# Shaping a minibinder against a corrinoid adenosyltransferase

The surface covered by the binder was a largely helical face of a corrinoid adenosyltransferase from Bacillota, where nonpolar side chains lay among polar and charged ones. The binder was an 80-residue protein with three helices.

Target sequence: MKITTKTGDQGSTDVRNQRLEKDHPLIGTLGLIDEVMASFIYAQANYPEKLDEFKDRVQELVLMSAIVAGYKTIDAFKQELITNLETTIDAVQHLDLDWYYPFNDVYRATLNVLRTQVRKMERSIIATFKETTDYPIIRIYVNRLSDYIFALMNKV

Starting binder sequence: SSDEEVEALIESFLQLADLMLDALPDPDGSGDEKVIEFFALMLLIHLDNNGVDVDYNDEEFDAAYSIAEKELELYREKNQ

Predicted structure:
Amino acid sequence: MKITTKTGDQGSTDVRNQRLEKDHPLIGTLGLIDEVMASFIYAQANYPEKLDEFKDRVQELVLMSAIVAGYKTIDAFKQELITNLETTIDAVQHLDLDWYYPFNDVYRATLNVLRTQVRKMERSIIATFKETTDYPIIRIYVNRLSDYIFALMNKV
Amino acid sequence: SSDEEVEALIESFLQLADLMLDALPDPDGSGDEKVIEFFALMLLIHLDNNGVDVDYNDEEFDAAYSIAEKELELYREKNQ
Repeated sequence: MKITTKTGDQGSTDVRNQRLEKDHPLIGTLGLIDEVMASFIYAQANYPEKLDEFKDRVQELVLMSAIVAGYKTIDAFKQELITNLETTIDAVQHLDLDWYYPFNDVYRATLNVLRTQVRKMERSIIATFKETTDYPIIRIYVNRLSDYIFALMNKV
Repeated sequence: SSDEEVEALIESFLQLADLMLDALPDPDGSGDEKVIEFFALMLLIHLDNNGVDVDYNDEEFDAAYSIAEKELELYREKNQ
């Protein structure tokens, strides 16, 4: 039995009026975003002077989660969020960067784990958008987010 | 998970409450209900990710909603 506003059938919530199960794509994607937020926090906590900006990334991911879940409109997700990532990416584009495995480098290893988790989250978001509303600005943001982390791995 | 483990997980999630509530500007003024519902959903997601068996049923949402409602009230008292 569902609780409504008692004004006929008009009272509803986005999530509580929708049957959700543990394997629903939205639950899976929100779970991966929560994991990625935890990994941003883990990195920031270990390197607070270098990664204080990760507090902003966590807030951006909260907003993204709210939009994906239907609790905020896409208008709240401003182009500036992408531009801020691109500033960091652009700062290292003049370097001849090779991929490497950061053995013996806990800082870069921590960022690399986060980068792979961001890419896993990106795939889940793309899959969810096929079954719900597609938000191109979010697809661009999450695609840039892994590049942003890679750029940070290559700064001093 | 024991009741103590679940309470600890709730408390850990609530450490992020101010950051989460700060991140949710509402330019159209949709109101507290949607914010509380989203917070409740993310609390359930957090519990699920940390090994609590969550079915996302009405009883679980009602409990999470009550916690989220109290947390929003506390947030607003701090930010008057």

All structures and outcomes here were predicted by computer, and none was tested experimentally. Each variant was made from the working design, the best found up to that point, and compared with it. Substitutions always refer to the binder.

## Variant 1: L24F

L24F scored below the starting design. The leucine, in the first helix, had packed against target V62, whereas phenylalanine lay against target A66 and Y71. Neighbouring contacts disappeared, including a backbone hydrogen bond from binder P25 to target K72. The larger ring probably fitted this spot less well.

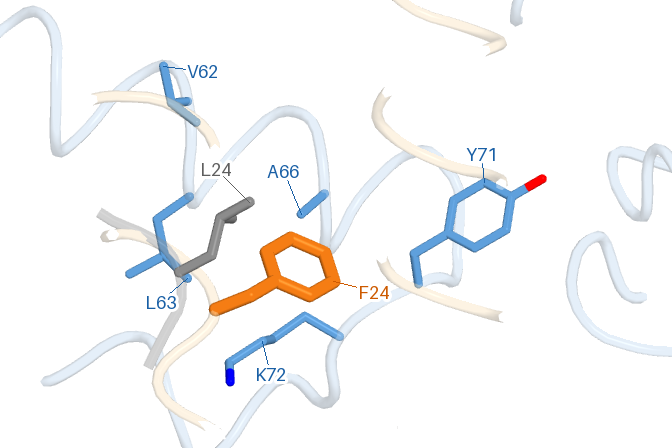
L24F near target V62, A66 and Y71, with the old side chain in gray, the new one in orange and target residues in blue. Throughout, dashed lines are the polar contacts of just the one model drawn; only those that persist from model to model count as bonds in the text.

## Variant 2: L41G, D55E, D62S

With L41G, D55E and D62S, the design scored below the starting sequence. Glycine removed the second helix's packing against target V15 and L30, and S62 gave up a salt bridge to target R16. In the shifted pose, E55 paired with target K22, apparently too little to offset the losses.

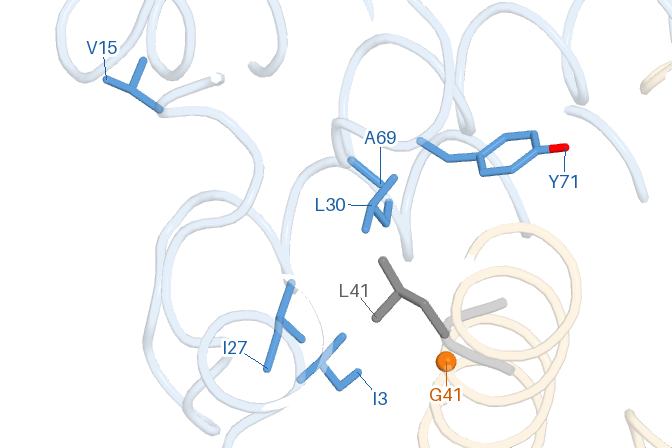
L41G beside target V15, I27 and L30.

## Variant 3: D22M, E37L, F38L

The combination of D22M, E37L and F38L scored far below the starting design. Position 22 still only grazed target Q59, L37 kept target Y71 and added R16, and L38 met target S65, A66 and Y71 as phenylalanine had. These contacts did not explain the drop.

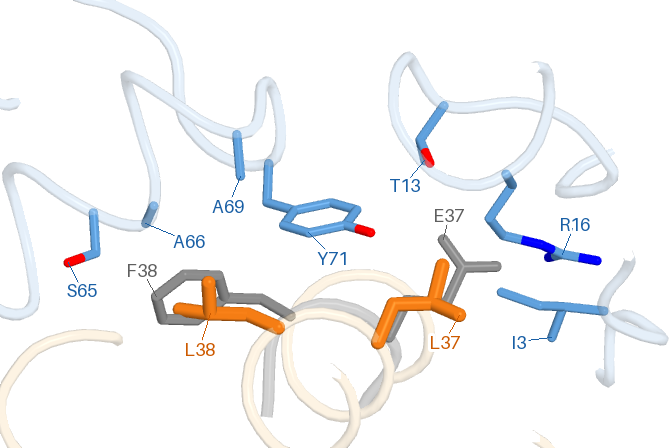
F38L and E37L near target R16, S65, A66 and Y71.

## Variant 4: V6I, I45V, D48S

Together, V6I, I45V and D48S scored above the starting sequence and became the working design. Position 6 had no stable contact before or after. In the second helix, I45 had touched target I27, L30 and D34, while V45 touched only L30, and S48 lost a salt bridge to target K22. Binder H46, however, gained a hydrogen bond to target D34. A smaller side chain at 45 may have eased the approach to that acid, although no substitution was tested separately.

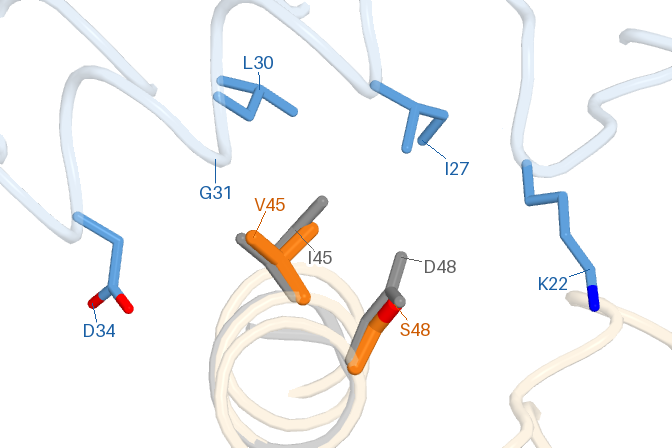
I45V and D48S near target K22, I27, L30 and D34.

## Variant 5: Y65T

Y65T scored about level with the working design and was not kept. The pose shifted, but neither side chain at this third-helix position held a lasting contact with the target, consistent with the small effect.

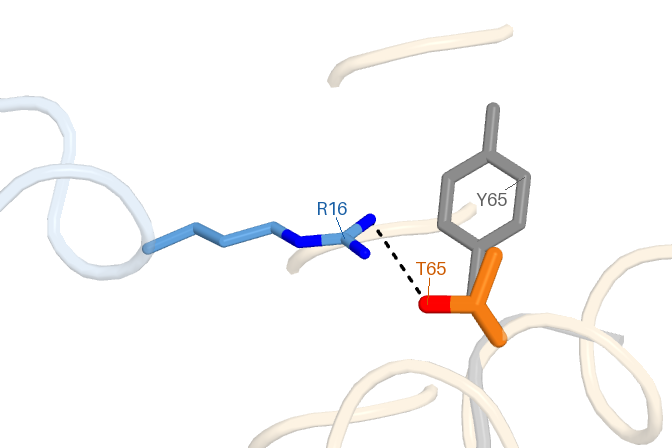
Y65T, shown with target R16.

## Variant 6: L19M, E37N, L41F

The variant carrying L19M, E37N and L41F scored far below the working design. M19 still packed against target V58 and Q59 but lacked leucine's backbone hydrogen bond to Q59. N37 stayed against target Y71, and F41 reached target I27 as well as L30. The bulkier ring may have driven the accompanying shift in pose, but the contacts identified no clear cause.

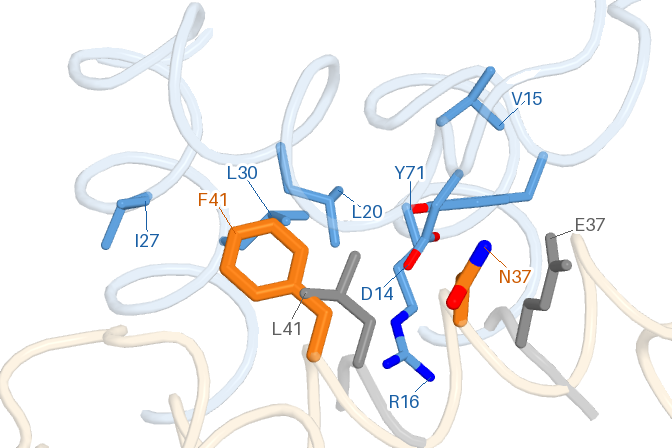
L41F and E37N near target I27, L30 and Y71.

## Variant 7: K34R, F38A, F61Q

K34R, F38A and F61Q together scored far below the working design. R34 remained against target Y71, while A38 kept target A66 and Y71 but lost S65. Position 61 moved from target R16 to R19 and the backbone of L20. The pose shifted, and binder M42 left target L30 for V62. Removing the ring at 38 plausibly deprived the second helix of a broad packing surface.

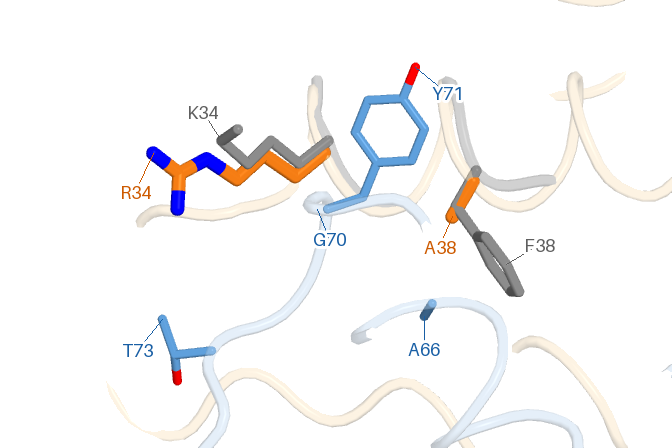
F38A and K34R near target A66 and Y71, with the old binder laid onto the new pose.

## Variant 8: L19K

On its own, L19K scored below the working design. Leucine had packed against target V58 and Q59 and made a backbone hydrogen bond to Q59. Lysine only brushed Q59, and binder A23 lost its contact with that residue too. A charged tip seemed poorly suited to covering the nonpolar V58.

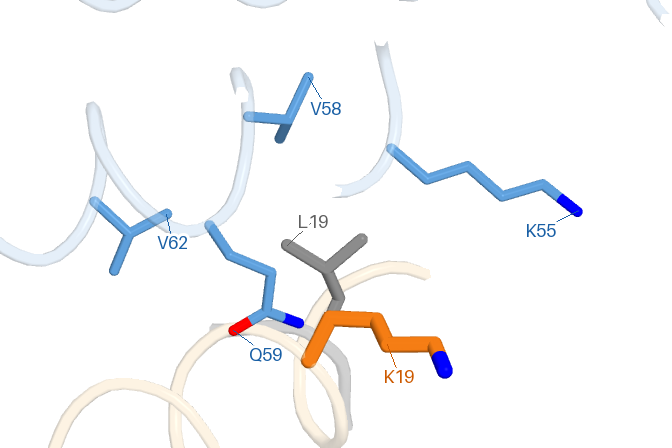
L19K beside target K55, V58 and Q59.

## Variant 9: L19N, P25R, K34A, D62E

The set L19N, P25R, K34A and D62E scored above the working design and replaced it. Each substituted position lost contact: N19 left target V58 and only grazed Q59, R25 lost the backbone hydrogen bond to target K72, A34 scarcely reached target Y71, and E62 no longer paired with target R16.

The gains came elsewhere as the pose shifted. The backbone of binder L24 now hydrogen-bonded to target K72, binder D26 formed a salt bridge with the same lysine, and binder F38 extended its packing to target A69. This arrangement may have outweighed the losses, but no single substitution could be credited.

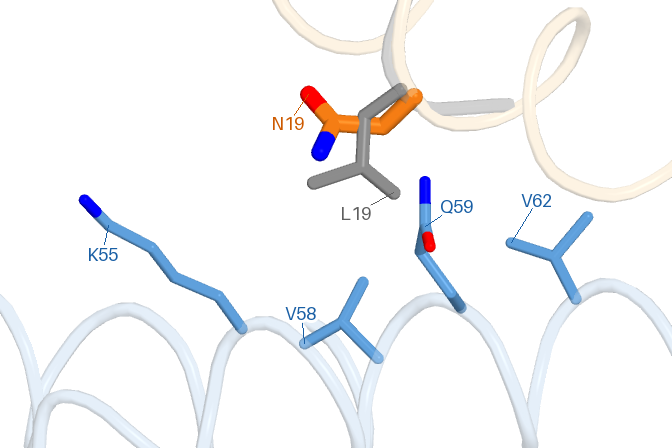
L19N beside target K55, V58 and Q59.

## Variant 10: E62L

E62L scored about the same as the working design, which was retained. Glutamate had made no stable contact, whereas leucine touched target T7 and Q10 in a shifted pose. Placing a nonpolar side chain against these polar residues brought no evident benefit.

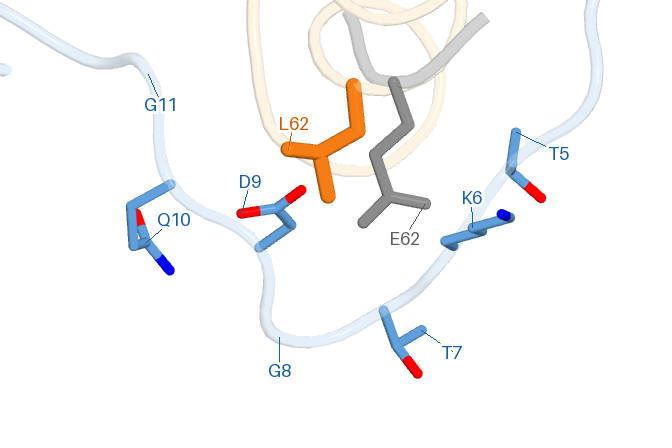
E62L near target T7 and Q10.

## Variant 11: L24K, F38W, Y56D, E62P

Combining L24K, F38W, Y56D and E62P gave a variant that scored far below the working design. It could not be placed reliably on the target, so its contacts were unknown. Previously, L24 had packed against target V62 and L63, F38 against the patch from S65 to Y71, and Y56 against K22 and I27. Two of these side chains became charged and one grew, while proline may have disturbed the third helix.

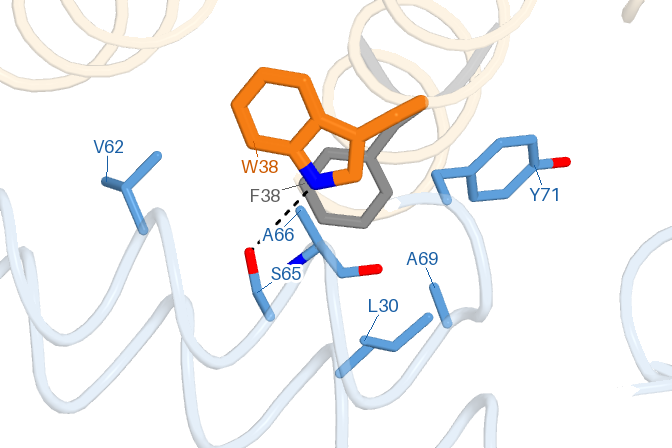
F38W with target S65, A66, A69 and Y71.

## Variant 12: D26R, N57D, F61Y

D26R, N57D and F61Y scored roughly even with the working design and were not adopted. R26 traded the salt bridge to target K72 for bonds to target T13 and D14, while remaining near the like-charged lysine. Position 57 stayed out of contact, and position 61 moved from target V15 to R19 and the L20 backbone. In the altered pose, binder E37 and E62 paired with target R19, but binder L16 left target I41. Gains and losses appeared to cancel.

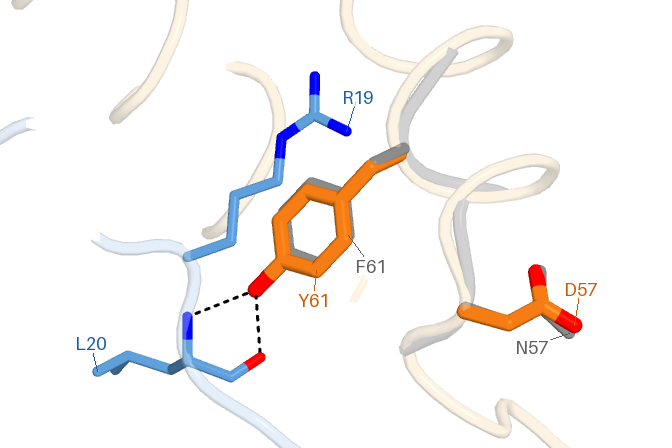
F61Y and N57D near target R19 and L20, with the old binder laid onto the new pose.

## Variant 13: L24K, F38L, N49T, N57Q

With L24K, F38L, N49T and N57Q, the binder scored far below the working design. No dependable pose emerged. Besides altering the packing residues at 24 and 38, the variant removed N49, which had hydrogen-bonded to target D34 and the backbone of G31. The shorter threonine might not have reached both. N57 had made no lasting contact.

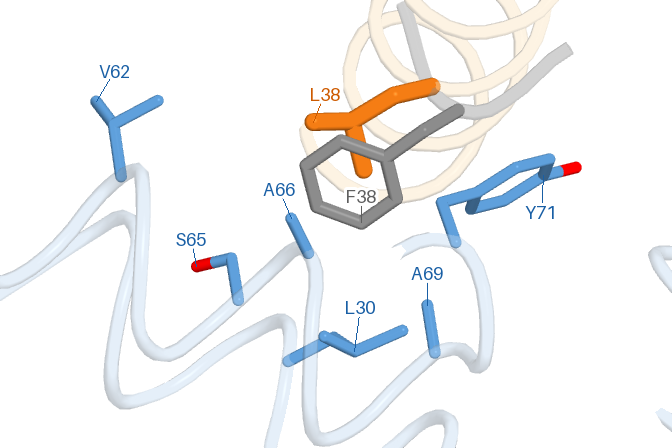
F38L with target S65, A66, A69 and Y71.

## Variant 14: L24K, L41Q, H46N

L24K, L41Q and H46N scored far below the working design. The binder's position was again uncertain. Leucines that had covered target V62, L63 and L30 became charged or polar, and the histidine bonded to target D34 was replaced. Burying polar groups against nonpolar residues is generally costly and may have contributed, even with F38 intact.

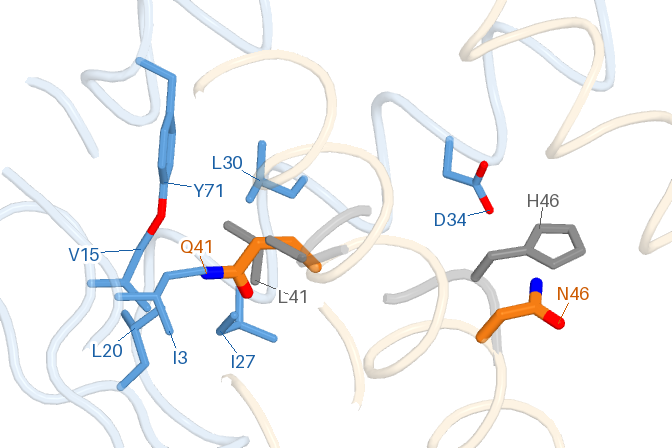
L41Q and H46N near target L30 and D34, with the variant laid onto the earlier design's pose.

## Variant 15: L24S, F38K, D53A

The substitutions L24S, F38K and D53A produced a design that scored far below the working one. It had no trustworthy placement on the target. Serine and lysine replaced two hydrophobic side chains that had covered the stretch from target V62 to Y71, and alanine could not reproduce the salt bridge from D53 to target K22. Any of these losses could have mattered.

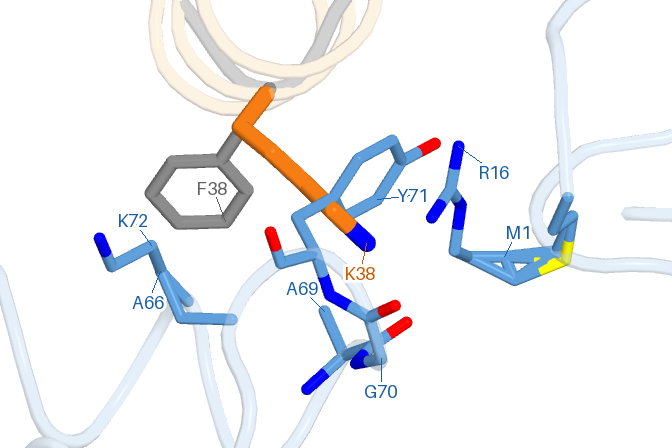
F38K near target A66, A69 and Y71, with the variant laid onto the earlier design's pose.

## Variant 16: N19L

N19L scored above the working design and was carried forward. Asparagine had hardly reached target Q59, whereas the restored leucine packed against both V58 and Q59. The gain came although binder L24 lost contact with target L63 and binder N49 stopped packing against target G31. As with L19K, the comparison suggested that V58 favored a hydrophobic partner. Variant 9 had apparently improved despite its asparagine.

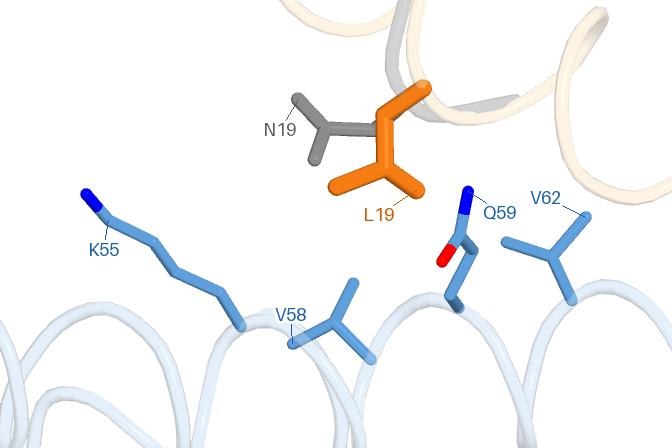
N19L beside target K55, V58 and Q59.

## Variant 17: A23F, H46R, D53S

A variant with A23F, H46R and D53S scored far below the working design. Alanine had sat against target Q59 and V62, while phenylalanine met Q59 and L63. R46 made a salt bridge with target D34, and S53 lost the one with target K22. As the pose shifted, binder L16 and L19 lost their packing, suggesting that the large ring had pushed the first helix out of place.

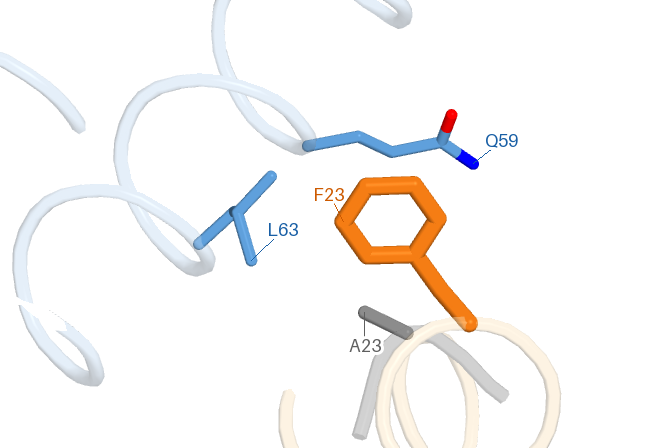
A23F beside target Q59 and L63, with the old binder laid onto the new pose.

## Variant 18: L24V, V45S, E59Q

L24V, V45S and E59Q scored far below the working design. V24 preserved both the packing against target V62 and the backbone bond to K72, and position 59 remained out of contact. S45, however, barely reached target L30. Binder M42 also left L30, and binder F38 lost target A69 while gaining V62. Thinner coverage of L30 was a plausible cause, though it was not isolated.

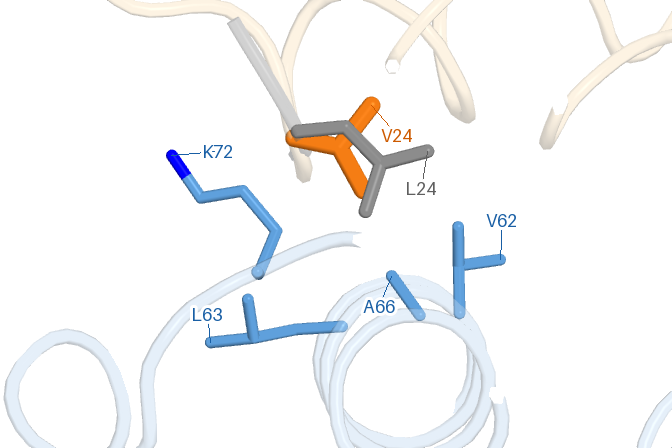
L24V near target V62, L63 and K72.

## The final design

Variant 16 was the best overall. It scored far above the starting design, with a confidently predicted interface, and carried V6I, P25R, K34A, I45V, D48S and D62E. Position 19 had returned to its original leucine.

Final binder sequence: SSDEEIEALIESFLQLADLMLDALRDPDGSGDEAVIEFFALMLLVHLSNNGVDVDYNDEEFEAAYSIAEKELELYREKNQ

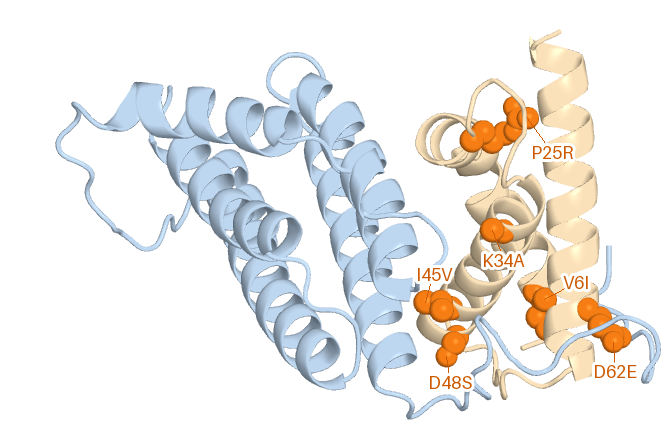
The final complex, with the target in pale blue, the binder in pale orange and side chains that differ from the start as orange spheres.

## What the target favored

The predictions favored hydrophobic side chains of matched size at the centre of the interface. In the binder's first helix, L16 covered target I41, L19 covered V58 and Q59, and M20, A23 and L24 gathered around V62. Single substitutions supported leucine over lysine or asparagine at 19, and over phenylalanine at 24. In the second helix, binder F38 spanned target S65, A66, A69 and Y71, with binder E37 also against Y71, while binder L41, M42 and V45 covered target L30.

Polar partners completed the modelled interface. Binder H46 and N49 hydrogen-bonded to target D34, and N49 also to the G31 backbone. Binder D26 and the L24 backbone held target K72, while binder D53 and D55 paired with target K22 and binder Y56 packed against K22 and I27.

The predictions argued against polar or charged side chains at binder positions 19, 24, 41 and 45, large rings at 23, 24 and 41, and replacing F38, though most of that evidence came from combined substitutions. Changes at 62 and 65 made little difference when tested alone, and added contacts did not by themselves make a better predicted binder.